The target was the archaeal CRISPR system Cms protein Csm2, with this sequence: MDRRNIVEKIKKDLPDILAGDSKKLVEDAEDLGELLGKEKREGGTGMTTSQIRNIFSEVKKMEFDKYKIELLRPKLAYTAGRHREVLPLQEVLDEAIKEIDDDEGKFDRFKDFFEAIVAYHRKWGKD

The starting binder was a 64-residue minibinder: MPFNAATERELDRILERVRRAVDRAEELMAEARESGDPEALARAERLYDRAFDRYERDLDRLFG

Predicted starting complex, target first:
Amino acid sequence: MDRRNIVEKIKKDLPDILAGDSKKLVEDAEDLGELLGKEKREGGTGMTTSQIRNIFSEVKKMEFDKYKIELLRPKLAYTAGRHREVLPLQEVLDEAIKEIDDDEGKFDRFKDFFEAIVAYHRKWGKD
Amino acid sequence: MPFNAATERELDRILERVRRAVDRAEELMAEARESGDPEALARAERLYDRAFDRYERDLDRLFG
């Protein structure tokens, strides 16, 4: 229940986040980082530090290219199929990618958002 | 792997399906745990597993 409410709230906030709302960006990145990093018995999904860093490292070095950014969607979808703990991240990032559309500023803020999620995940996640 | 409008629509449908199926399975797990009904919990867990099994098959069908 809390897990679903967190993801749905973040998805509703994404237009504001990608438009530059830094307060929502930080607050939602903290909540998602906690959800992903906490172990299942603590209410999280148990994504490891290696898992989230590996995904982010690919995104971090990308230039703005609408087609390549859209190709992240199937890539993330496959990752979540093989690693179920990734699914909440996949849901949020998939919605965020669609919000980017063809807007370079939104892509820059997408990368900032993902970086913040990774940073807050470090507080909870294990190797 | 080409990603066009038709493939995008099909991916959207796959993602919506797994989201709904997982949400329902997790809701049933929570209810079963609260009621202390181990058979209900086992049924919900099987629904959760089947949701991901279907999801993987759908992705493979679309992109594989």

The site was a helical face of the target, with Pro74, Ala77, Tyr78, Gly81 and Leu87 flanked by charged residues such as Arg3, Arg4, Arg73, Arg84 and Asp94. The binder covered it with two helices and an N-terminal loop. Structures and outcomes alike were computed, not measured. Each design was built on and compared with the parent sequence, meaning the best one so far.

My read on p.Leu15Tyr was a large loss in predicted affinity. The binder's Leu15, on the first helix, had only grazed the target's Arg73, Ala77, Gln90 and Asp94. With tyrosine there, no reliable pose emerged, perhaps because the ring needed more room than that gap offered.

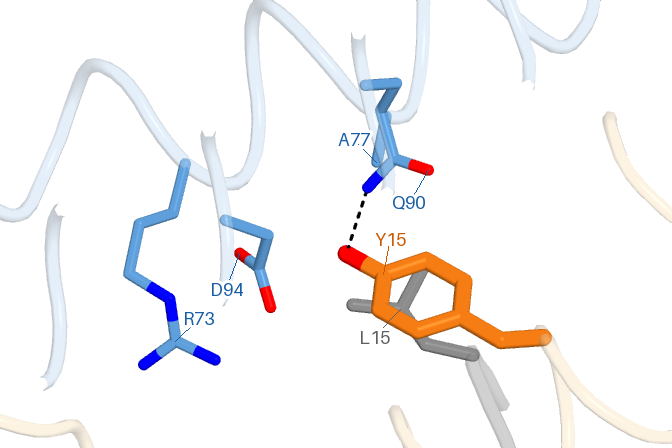
p.Leu15Tyr near target Arg73, Ala77, Gln90 and Asp94, with the old side chain gray, the new one orange and target residues blue. The close-ups each come from a single predicted structure, whose polar contacts are dashed; the text follows the consensus of the predictions, so the two can differ.

Together, p.Leu15Gln and p.Tyr55Trp appeared to impair predicted binding. Gln15 made hydrogen bonds to the target's Gln90 and Asp94. On the second helix, Trp55 kept the tyrosine's packing and backbone hydrogen bond at target Ala77, but traded contact with Gly81 for Gln90. The new polar bonds may not have repaid the cost of shedding water, though either mutation could have been responsible.

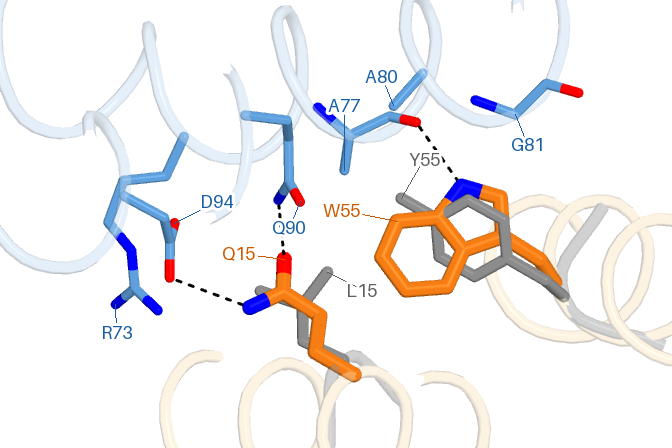
p.Leu15Gln and p.Tyr55Trp with target Ala77, Gly81, Gln90 and Asp94.

For p.Phe52Pro, the affinity prediction pointed down. The binder's Phe52 had rested against target Arg84 and Leu87, whereas proline reached only Leu87. Farther off, the binder's Asp12 lost its salt bridge to target Lys98. Proline lacks both a broad ring face and the amide hydrogen a helix needs, so it may have unsettled the second helix too.

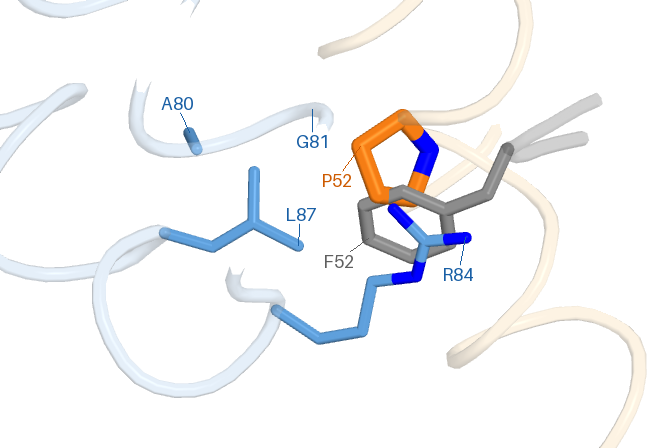
p.Phe52Pro beside target Arg84 and Leu87.

With p.Pro2Ser, p.Phe52Trp and p.Glu56Lys, modelled engagement with the target faded sharply. In the parent, loop residue Pro2 had brushed target Tyr67, Phe52 had covered Arg84 and Leu87, and Glu56 had lain against Gly81. The variant had no trustworthy pose. A bulkier ring or a positive charge near the target's arginines could each have hurt.

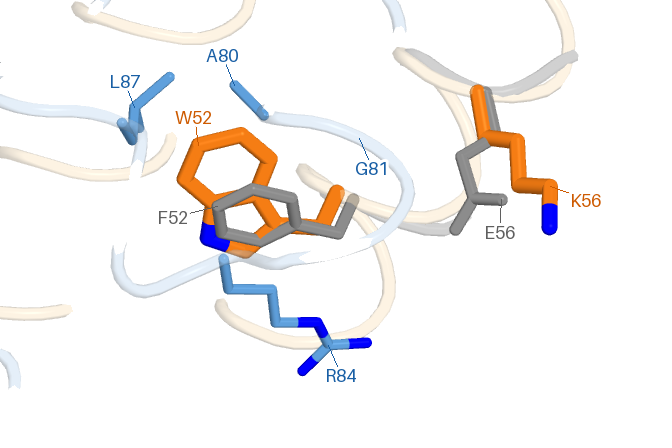
p.Phe52Trp and p.Glu56Lys overlaid on the parent's pose, near target Gly81, Arg84 and Leu87.

With p.Leu11Tyr and p.Leu15Ile, the predicted complex seemed much more loosely bound. The binder's Leu11 had nestled against target Arg73 and Pro74. Tyrosine gave up Pro74, reached Ala77 and Asp94, and formed hydrogen bonds to Asp94 and the Arg73 backbone, while Ile15 merely skimmed Gln90. I suspect the original nonpolar fit mattered more than the added bonds.

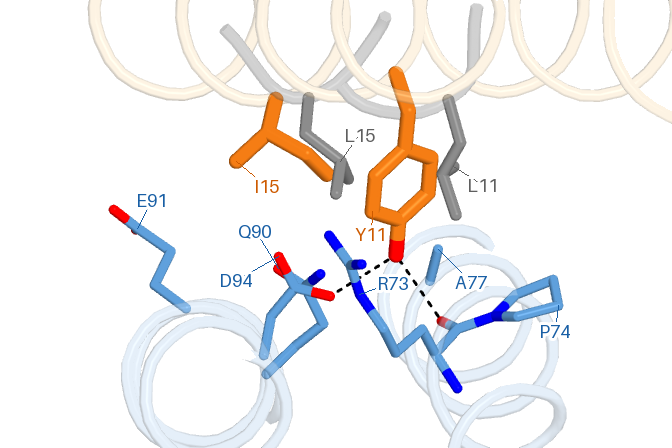
p.Leu11Tyr and p.Leu15Ile among target Arg73, Pro74, Ala77, Gln90 and Asp94.

Swapping in p.Phe52Ile, p.Asp60Val and p.Phe63Tyr gave a far weaker binder in the prediction, with no dependable pose. All three lay on the second helix, where Phe52 had met target Arg84 and Leu87, Asp60 had just reached Tyr78, and Phe63 had covered Pro74 and Tyr78. Two β-branched residues may have strained the helix, or the new hydroxyl may have suited that packing poorly.

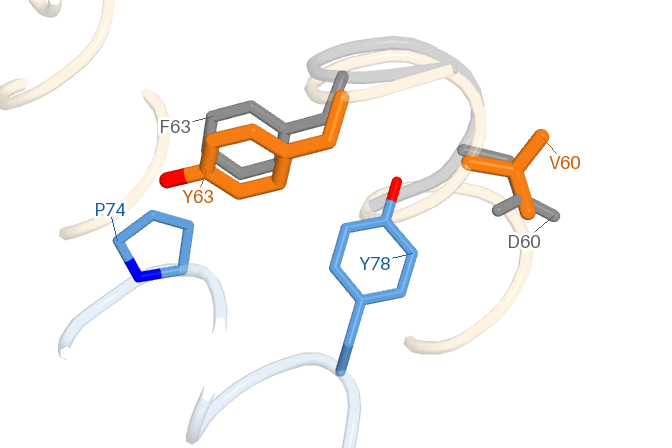
p.Asp60Val and p.Phe63Tyr overlaid on the parent's pose, by target Pro74 and Tyr78.

I read p.Leu11Ile as a steep drop in predicted affinity. This lone mutation left no credible pose, although isoleucine is as large and as hydrophobic as leucine. It branches closer to the backbone, which suggested that the fit against target Arg73 and Pro74 depended on shape.

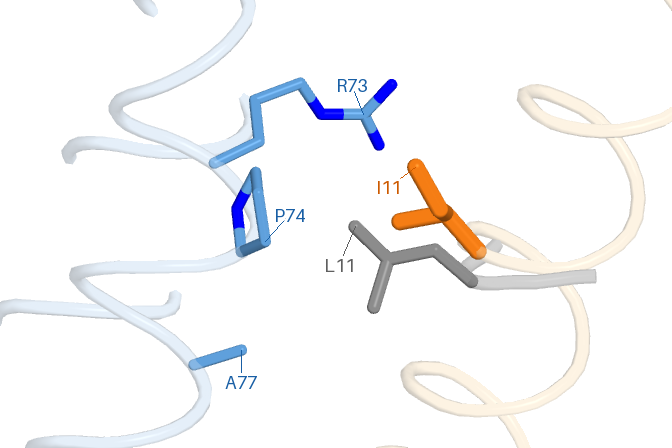
p.Leu11Ile with target Arg73, Pro74 and Ala77.

The p.Glu56Ser mutation appeared to impair modelled binding severely, and the binder could not be placed with confidence. Its Glu56 had packed against target Gly81. Glycine leaves an exposed stretch of helix for a partner to cover, and serine was probably too short to do so.

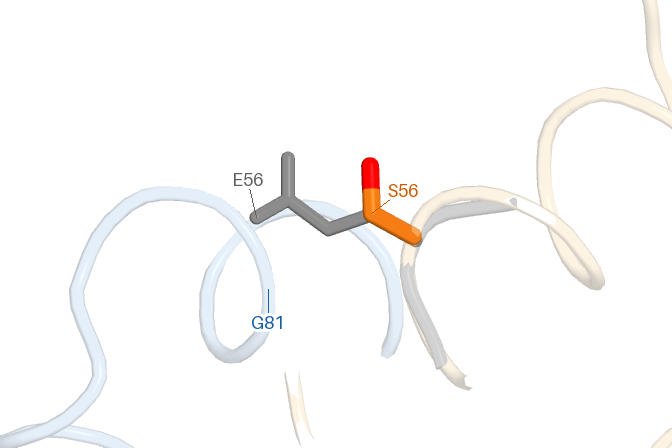
p.Glu56Ser overlaid on the parent's pose, opposite target Gly81.

For p.Glu26Met, predicted affinity came out far lower. The binder's Glu26, on the first helix, had formed a salt bridge with target Arg3, which neutral methionine cannot do. No convincing pose remained, hinting that this charge pair helped anchor the helix.

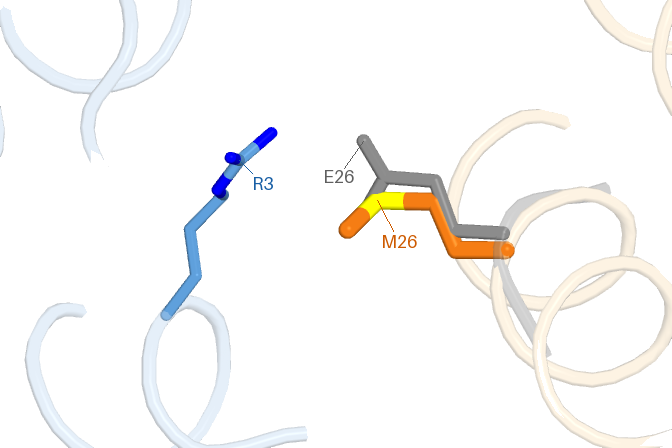
p.Glu26Met overlaid on the parent's pose, next to target Arg3.

With p.Asp12Ile, p.Arg19Met and p.Tyr48Arg, computed engagement fell away steeply, leaving no reliable pose. The binder's Asp12 had bridged target Arg73 and Lys98, Arg19 had sat near the like charges of Arg4 and Lys11, and Tyr48 had grazed Arg84. Losing those salt bridges and putting arginine beside arginine plausibly outweighed any relief at position 19.

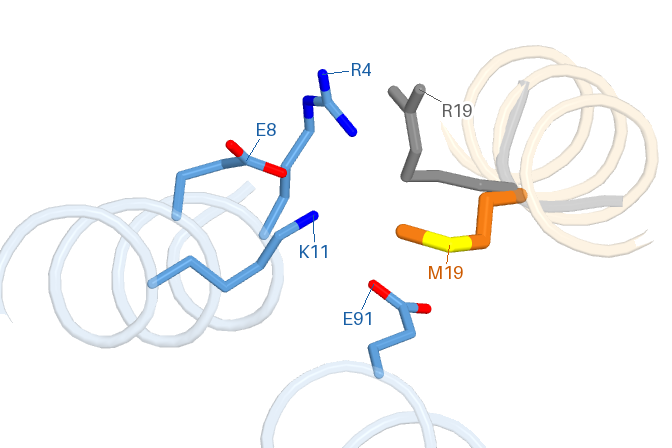
p.Arg19Met overlaid on the parent's pose, near target Arg4, Glu8, Lys11 and Glu91.

With p.Leu15Ala and p.Tyr55Phe, the modelled complex seemed far looser, and its pose was uncertain. Alanine shortened the binder side chain facing target Arg73, Ala77, Gln90 and Asp94. Phenylalanine removed the hydroxyl that had bonded to the Ala77 backbone. This design could not separate the two effects.

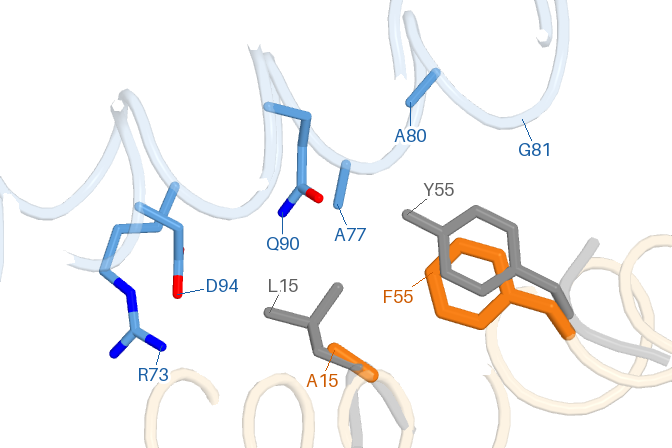
p.Leu15Ala and p.Tyr55Phe overlaid on the parent's pose, with target Arg73, Ala77, Gly81, Gln90 and Asp94.

Putting in p.Asp23Ser produced a stronger predicted binder, which became the parent sequence. The binder's Asp23, on the first helix, had packed and formed a salt bridge with target Arg4, which serine hardly reached. That change did not explain the gain. The binder's Arg19 now lay against target Glu91, so the helix may have settled slightly differently.

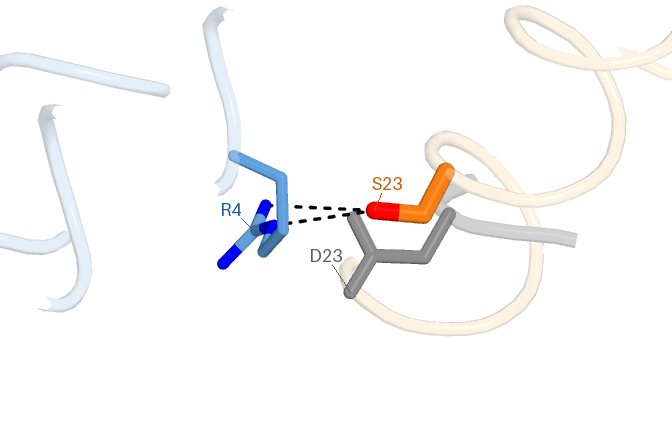
p.Asp23Ser beside target Arg4.

My reading of p.Arg19Glu with p.Glu56Tyr was a large fall in expected affinity. In the parent, the binder's Arg19 had a salt bridge to target Asp94. Glutamate lost it and sat near the target's acidic Glu8 and Glu91. Tyr56 added packing on target Tyr78 and Arg82 and a hydrogen bond to Arg82, but the pose shifted. Repulsion at position 19 was a plausible cause, though not an isolated one.

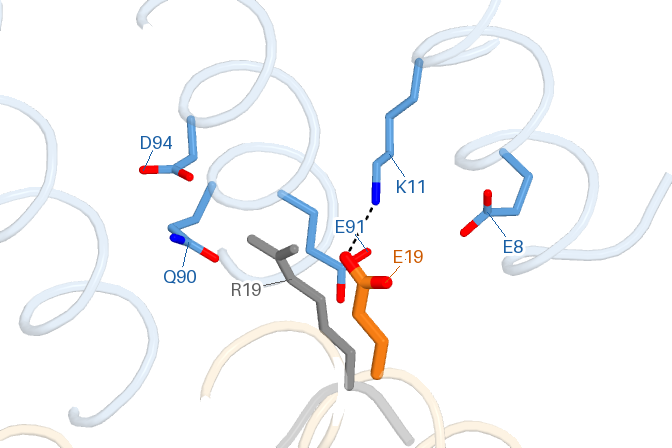
p.Arg19Glu among target Glu8, Lys11, Glu91 and Asp94.

The pair p.Leu15Thr and p.Ser23Asp appeared to weaken predicted binding greatly, and gave no dependable pose. It restored the less favored aspartate opposite target Arg4 and put a small polar residue facing Arg73, Ala77, Gln90 and Asp94. Every replacement of the binder's Leu15 had accompanied a loss, so its light contacts probably understated its role.

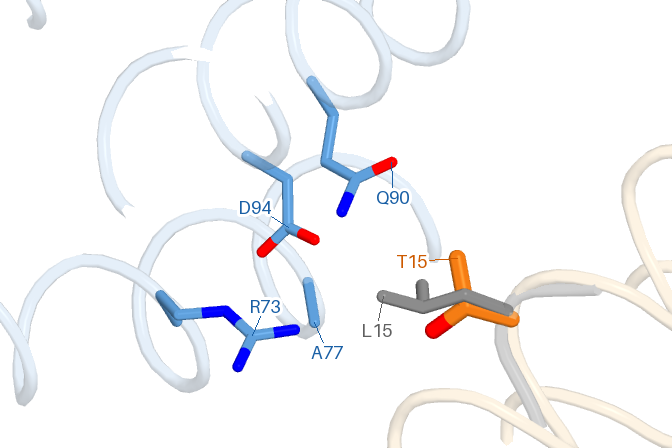
p.Leu15Thr overlaid on the parent's pose, near target Arg73, Ala77, Gln90 and Asp94.

For p.Tyr48Glu with p.Glu56Met, the affinity prediction pointed up, and both were carried forward. Where the binder's Tyr48 had only skimmed target Arg84, glutamate made a salt bridge. Met56 kept the contact with target Gly81 and extended it to Tyr78, which also gained a hydrogen bond from binder Asp60. Charge pairing and a long, flexible nonpolar chain both seemed well suited here, and either could have driven the gain.

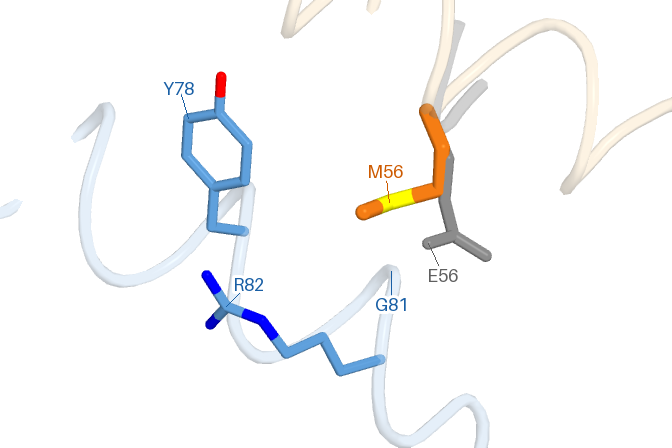
p.Glu56Met with target Tyr78, Gly81 and Arg82.

With p.Glu8Ser, p.Arg19Tyr and p.Tyr55Phe, predicted engagement intensified, and all three were kept. The binder's Glu8 had by then scarcely reached target Arg73, whereas serine hydrogen-bonded to it. Tyr19 gave up the salt bridge to target Asp94 but escaped the like charge of Lys11, kept a hydrogen bond to Gln90, and lay across Leu87, Gln90 and Glu91. Phe55 still covered target Ala77 and Gly81 without the backbone hydrogen bond. No mutation could take sole credit, but that hydroxyl seemed dispensable here, casting more suspicion on p.Leu15Ala in the earlier pairing.

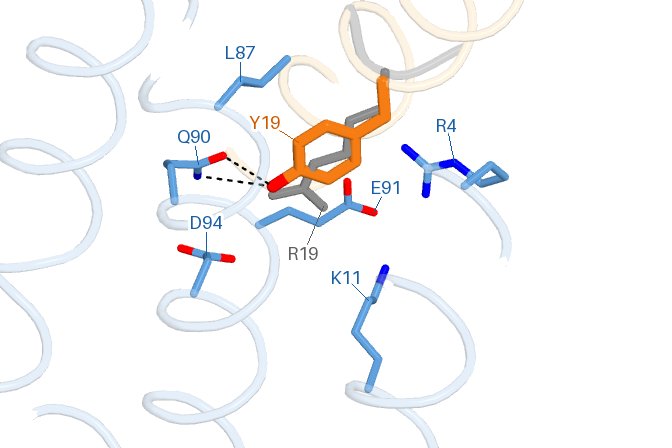
p.Arg19Tyr among target Lys11, Leu87, Gln90, Glu91 and Asp94.

That design was the best overall, with a confidently modelled interface and far better predicted binding than the start. It carried p.Glu8Ser, p.Arg19Tyr, p.Asp23Ser, p.Tyr48Glu, p.Tyr55Phe and p.Glu56Met: MPFNAATSRELDRILERVYRAVSRAEELMAEARESGDPEALARAERLEDRAFDRFMRDLDRLFG

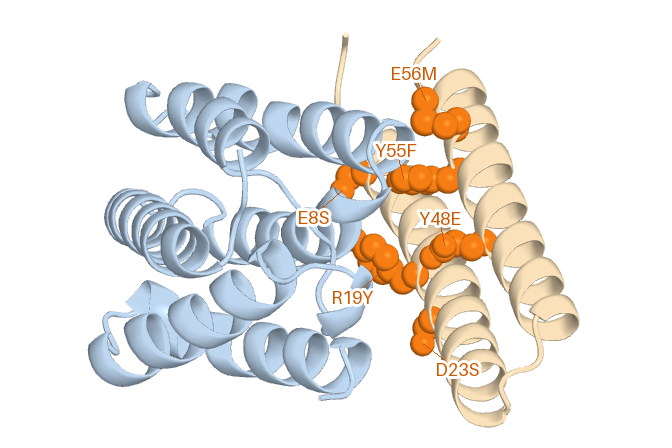
The final complex, with the target pale blue, the binder pale orange and side chains that differ from the start as orange spheres.

The predictions favored a closely fitted nonpolar center. Binder Phe3 and Leu11 packed around target Arg73 and Pro74, with Leu15 best left alone nearby. Phe55, Met56, Leu59 and Phe63 covered the target's strip from Pro74 to Gly81, while the rings of Phe52 and Tyr19 met Leu87. Around that center, they favored acidic binder residues facing basic target ones: Asp12 at Arg73 and Lys98, Glu26 at Arg3, and Glu48 and Asp49 at Arg84. Position 23 was the exception, preferring serine opposite Arg4.

They disfavored isoleucine at binder position 11, tyrosine at 15, a neutral methionine at 26, proline at 52 and a short serine at 56. Less certainly, since those mutations came in groups, they argued against acid at 19 and positive charge at 48 or 56. Extra hydrogen bonds were no guarantee of a predicted gain when the packing changed with them.